Swapping side chains on a nanobody against a Nannocystis sporulation protein

Our target is a sporulation protein from Nannocystis, or possibly one domain of it: MEFIHRLKGAVGIGAPTLTIAGVAGPVRAGEVIRGTVAVRGGSYEVPVLSVALHFDEQRLRHTRPSAAMRPDRVRRRHLASAELALDGPVLQPGQQIVREFALPLPPALAPSAGSLAYALVAEMAIAGLDPRAEVPLVVVA

Our starting nanobody, numbered straight along its chain, is: QVQLVESGGGLVQVGGSLRLSCVVSGSVPDKYVIGWYRQAPGKRREMVADIDVYGNTVYAGSVKGRFTISRDNAKKTSYLQMNNVKPEDTGVYYCRLKGFYRYWGQGTQVTVSS

Folding the sequences together gives this model.
Amino acid sequence: MEFIHRLKGAVGIGAPTLTIAGVAGPVRAGEVIRGTVAVRGGSYEVPVLSVALHFDEQRLRHTRPSAAMRPDRVRRRHLASAELALDGPVLQPGQQIVREFALPLPPALAPSAGSLAYALVAEMAIAGLDPRAEVPLVVVA
Amino acid sequence: QVQLVESGGGLVQVGGSLRLSCVVSGSVPDKYVIGWYRQAPGKRREMVADIDVYGNTVYAGSVKGRFTISRDNAKKTSYLQMNNVKPEDTGVYYCRLKGFYRYWGQGTQVTVSS
């Protein structure tokens, strides 16, 4: 689709970047996952106070079984969240910030299976395409 | 607990202009990004324009130079000025607010007729 390609080409130039480090699976229900999020400013100031960190359930959902339609899509649900505060009211160009996190997982989680996956997602809300990092996590019994 | 209400949609001639509005109410955060997405029948929803509280804007390439997003922070309202509209601009236009969470309006129809 022409609009999707143009949006991707216009969005993300000079935007901040995010990296999640120090997290590896497998994980269990009730565990506290720990790691770091690194933020690097882009080419312009953005009015961002925090990074949103989510532990997401990702389900592959059956869509309409039409030959004209894409068959599948992922449904995401935030199961746990944390807000990682940044320095000051703006993220400056080129600024680098690292934040440690400790995110308690829900006390009951279904183990990962065919259509059920999990991920830790860090993102920030800016005009245009949101900077985002994702780490897949396997939940075991 | 955040509500978004779009208005201003309707029928517009090719090459014409239309202005959409989105009023934000409820527990509105102090800092947020507000923008517009659109969806044509049978197609995926696509980003049109975003604006943050400092007035930084991002546009889809297909609308740059023709559409202008703005916001009135006192009225908690975003506007999308659509100029020189084309048939491919037809669709349902959704307002979206991004803070810690993301919120969507119900949409307003824009139909560009030749």

Every structure and binding outcome here is a computer prediction, with nothing measured.

We begin with D52F, in the binder's CDR2 loop. All told, this variant is predicted to bind the target far more weakly than the start. D52 rests against the target's P47, but with phenylalanine there, no reliable bound arrangement emerges. Aromatic rings often pair well with proline, so perhaps this one simply lacks room. The starting sequence remains our working design.

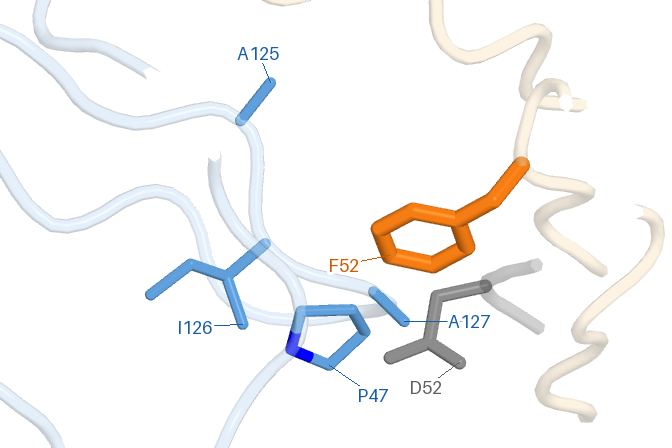
Here is D52F, with the old side chain in gray, the new one in orange, and target residues P47, A125, I126 and A127 in blue. Here and below, any dashes link polar atoms that lie close in one sampled model; the description keeps to bonds found in a majority of the models.

Next comes K98H, in CDR3. One would expect this variant to bind more weakly than the working design. K98 hydrogen bonds to the target's backbone at I126 and G128, and forms a salt bridge with its D130. The histidine version cannot be placed with confidence. Histidine is shorter and mostly uncharged, so it plausibly cannot do the same jobs. We keep the lysine.

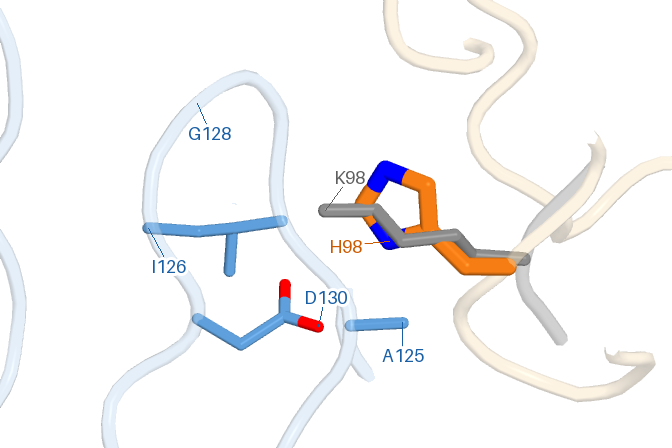
K98H is overlaid on the earlier pose, beside target residues I126, G128 and D130.

Now take Y59W, in CDR2. By the prediction, this variant probably binds about as well as the working design. Y59 only grazes the target's A10, whereas tryptophan lies against its R6. The nanobody shifts, bringing its M47 onto the target's A10 and its K64 onto the target's F3. New contacts, then, need not bring a gain, and we leave this swap behind.

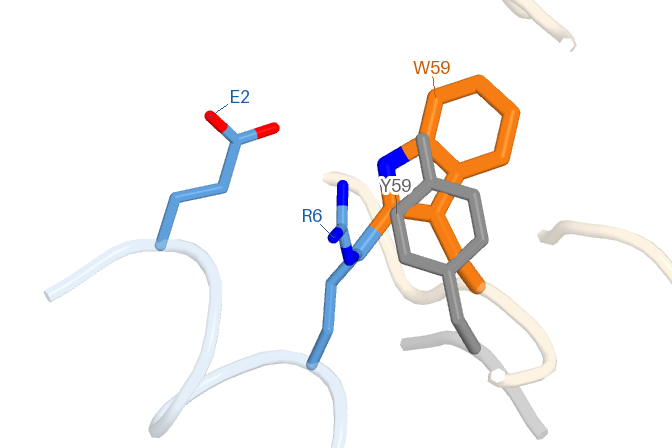
Y59W appears with target residues E2 and R6.

The next variant combines I51D and Y54S, both in CDR2. All told, its computed binding is much weaker. Beforehand, I51 just brushes the target's A127, and Y54 leans on the target's P47 and V90. Afterwards, there is no trustworthy complex to inspect. A charge in place of isoleucine may unsettle the nanobody's own packing, but we cannot divide the blame between the swaps. Neither is kept.

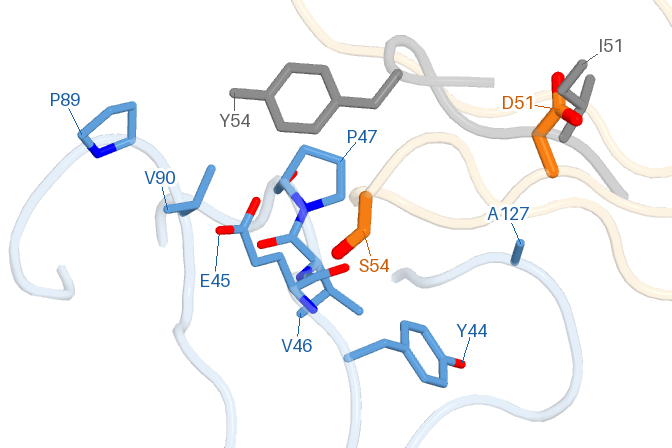
I51D and Y54S are laid onto the earlier pose, with target residues including P47, V90 and A127.

Now we pair Y54G in CDR2 with Y101F in CDR3. One would expect this variant to bind more tightly than the working design. G54 gives up the tyrosine's packing against the target's P47 and V90, and only skims P47. Y101 lay against the target's H78, while F101 finds no lasting partner. Meanwhile the nanobody repositions, and its K98 gains contact with the target's A125.

Glycine may let CDR2 settle more comfortably, but the lost contacts hardly explain a gain, and neither swap is tested alone. Both enter the working design.

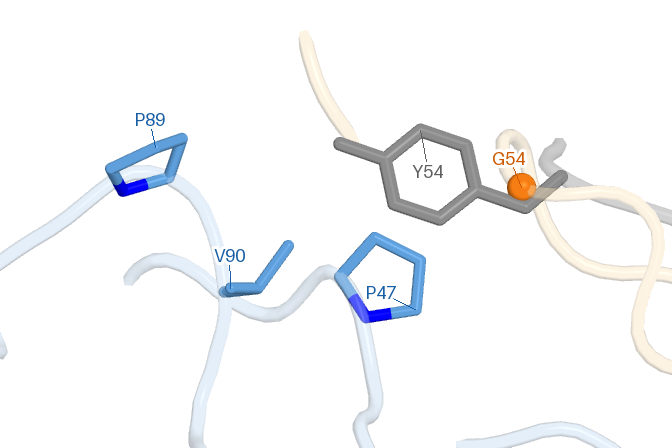
Y54G is shown near target residues P47, P89 and V90.

Over in CDR1, we have K31I. As modelled, this variant probably binds the target better. K31 touches the target's P47 and L49. Isoleucine keeps those contacts and adds V48 between them, while the pose moves and the binder's F100 leaves the target's S81. Proline, valine and leucine make a nonpolar stretch, which likely suits a branched hydrocarbon better than a charged lysine. We carry K31I forward.

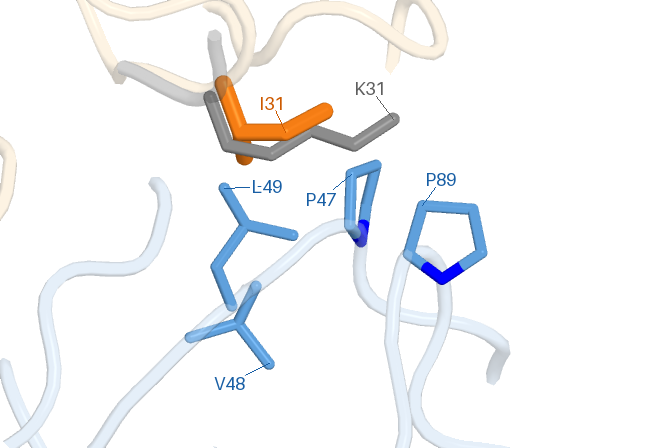
K31I is shown with target residues P47, V48, L49 and P89.

Consider F100L, in CDR3. All told, this variant is predicted to bind more weakly. F100 lies across A52, A82 and E83, on the target's strands. In a shifted pose, leucine retains A52 and E83, loses A82, and makes a backbone hydrogen bond to the target's H54. The broad ring seems to cover this surface in a way the new bond cannot make up for, so F100 stays.

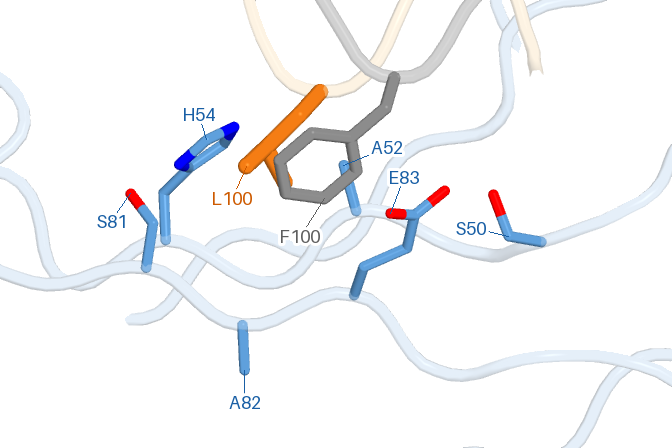
F100L appears among target residues A52, H54, A82 and E83.

Back in CDR2, we make V53W and V58F together. One would expect this variant to bind far more weakly than the working design. W53 meets the target's P47, as valine did. V58 sat against the target's A127 and G128, but F58 reaches only G128. That small change does little to explain so large a drop. Crowding by either ring, or both, is a reasonable guess, and we drop the pair.

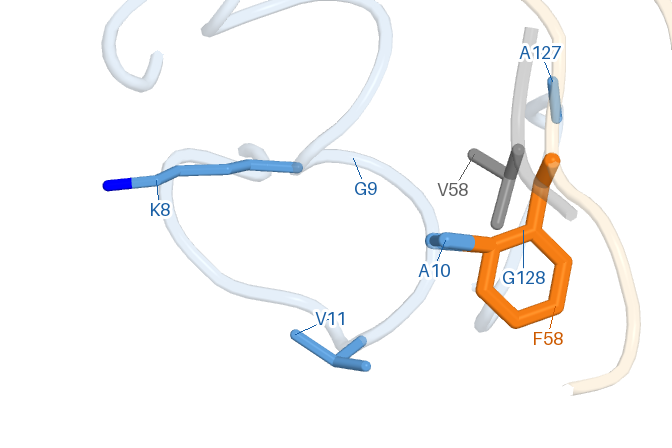
V58F is shown with target residues including V11, A127 and G128.

Another CDR2 pair is D50E with Y59N. By the prediction, this variant probably binds much worse. D50 nestles against the target's A127 and hydrogen bonds to the backbone of its G128, while Y59 has no consistent partner. With both swaps, the nanobody finds no convincing position. Glutamate's extra length may spoil that hydrogen bond, though Y59N could also contribute. The working design is unchanged.

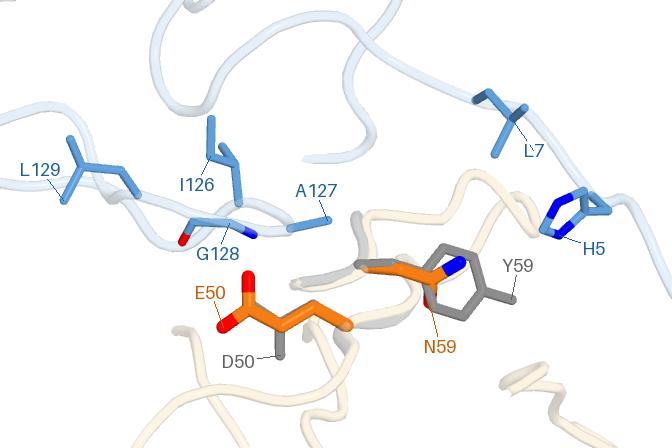
D50E and Y59N are overlaid on the earlier pose, with target residues including H5, L7, A127 and G128.

What about V58S? All told, the modelled binding is far weaker. Valine offers a compact nonpolar surface to the target's A127 and G128, and the serine version yields no dependable complex. Serine is smaller and polar, so it presumably leaves that part of the target's loop poorly covered. We keep V58.

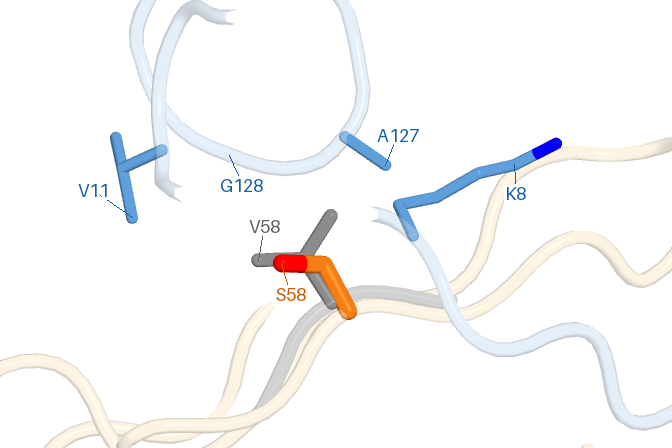
V58S is laid onto the earlier pose, near target residues K8, V11, A127 and G128.

Nearby in CDR2 comes N56P. One would expect this variant to hold the target much more loosely than the working design does. N56 hydrogen bonds to the backbone of the target's E45, and with proline the binding geometry becomes uncertain. Proline cannot donate a hydrogen bond, and it constrains the backbone, so either effect could be responsible. We set it aside.

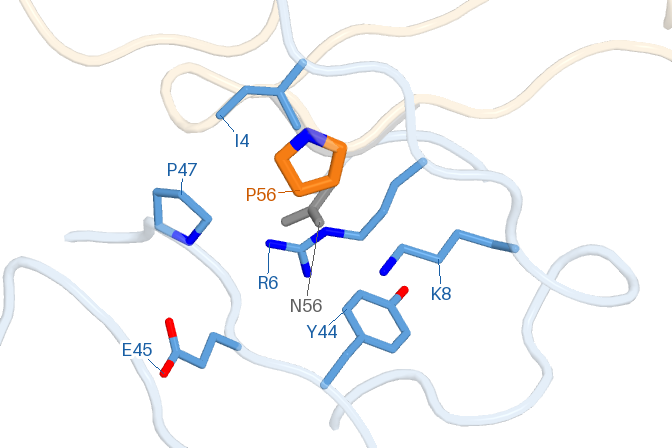
N56P is overlaid on the earlier pose, with target residues including Y44, E45 and P47.

We return to position 58 with V58Y. As computed, this variant probably binds far worse. Where valine fitted against the target's A127 and G128, tyrosine leaves us without a credible pose. Taken with serine, and more cautiously with the paired phenylalanine swap, this suggests a site that needs both modest size and nonpolar character. Valine stays.

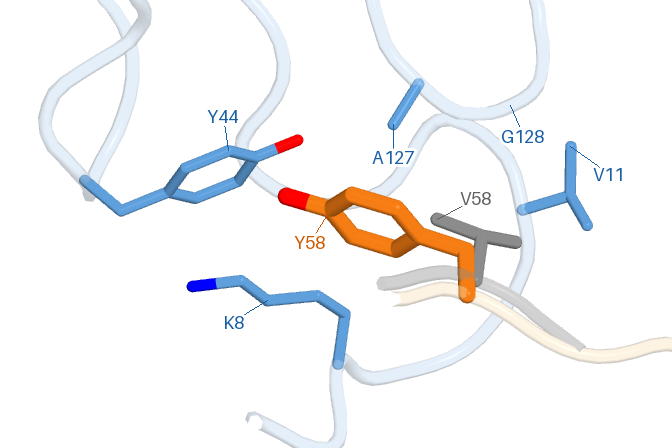
V58Y is laid onto the earlier pose, with target residues including Y44, A127 and G128.

In CDR3, we try K98N. All told, this variant is predicted to bind much more weakly. Lysine now lies against the target's A125, as well as bonding to the backbone of I126 and G128 and pairing with D130. The asparagine version has no well-defined placement. Like histidine, asparagine can hydrogen bond but lacks lysine's reach and steady positive charge, which seem to be what matter. We retain K98.

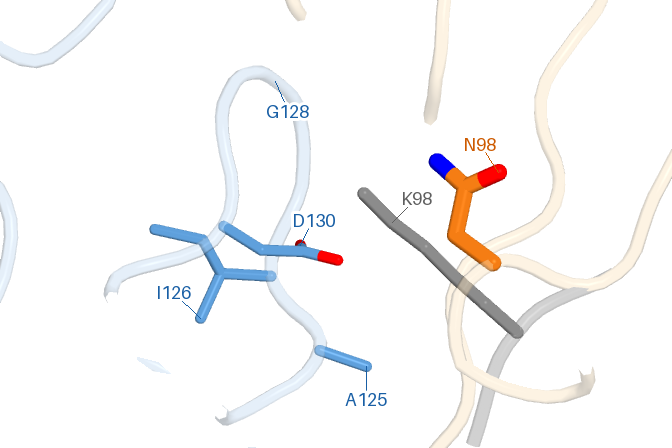
K98N is overlaid on the earlier pose, beside target residues A125, I126, G128 and D130.

Now consider V53A, in CDR2. One would expect this variant to bind more tightly than the working design. Valine and alanine both touch the target's P47, so the contacts alone don't tell us why. A lone methyl group may fit more easily beside the proline ring. That would agree with the poor showing of tryptophan here, although it came with a second swap. V53A joins the working design.

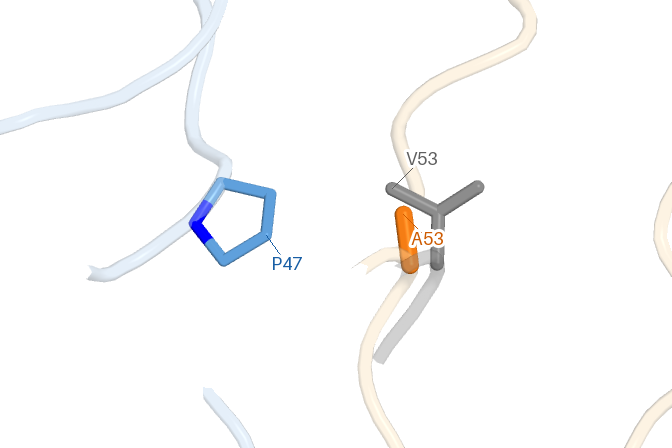
V53A is shown beside target residue P47.

Staying in CDR2, we make N56S. By the prediction, this variant probably binds much worse. N56 now rests on the target's Y44 as well as bonding to the backbone of its E45. Serine does neither, and merely grazes the target's A127. As the pose shifts, the binder's I31 leaves the target's V48, and K98 loses its hydrogen bond to the target's G128 and its packing against D130. Taken with the proline result, this suggests that asparagine's amide helps hold the wider interface in register. We keep N56.

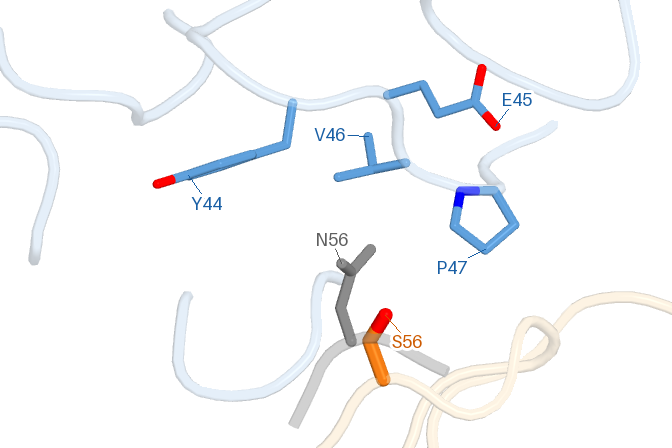
N56S appears with target residues Y44, E45, V46 and P47.

The best design overall carries K31I, V53A, Y54G and Y101F, and is predicted to bind far better than the start, with a confidently modelled interface. Its sequence is: QVQLVESGGGLVQVGGSLRLSCVVSGSVPDIYVIGWYRQAPGKRREMVADIDAGGNTVYAGSVKGRFTISRDNAKKTSYLQMNNVKPEDTGVYYCRLKGFFRYWGQGTQVTVSS

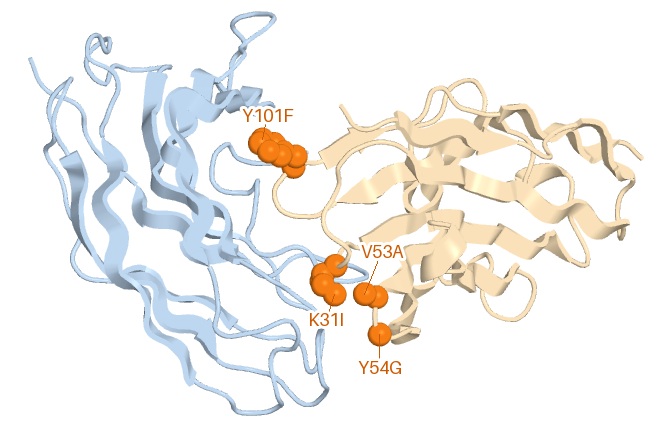
The whole final complex shows the target in pale blue and the binder in pale orange, with side chains that differ from the start as orange spheres.

So what does this target want from a binder? Along its loop from A125 to D130, the predictions favor a long, positive lysine at binder position 98, a short aspartate at 50 to bond with the backbone, and a compact, nonpolar valine at 58. The binder's V33 also rests on this loop, and its R102 forms salt bridges with the target's E123 and D130, though neither position was varied.

Along the target's Y44 to L49, the predictions favor a hydrophobic isoleucine at binder position 31, an asparagine at 56, and small side chains beside P47, namely the binder's D52 and A53. G54 and F101 are supported only as a pair. Over the target's strands, an aromatic ring at binder position 100 is preferred to leucine.

The predictions argue against adding bulky rings at binder positions 52 and 58, putting serine at 58, shortening and neutralizing K98, or giving up the amide of N56.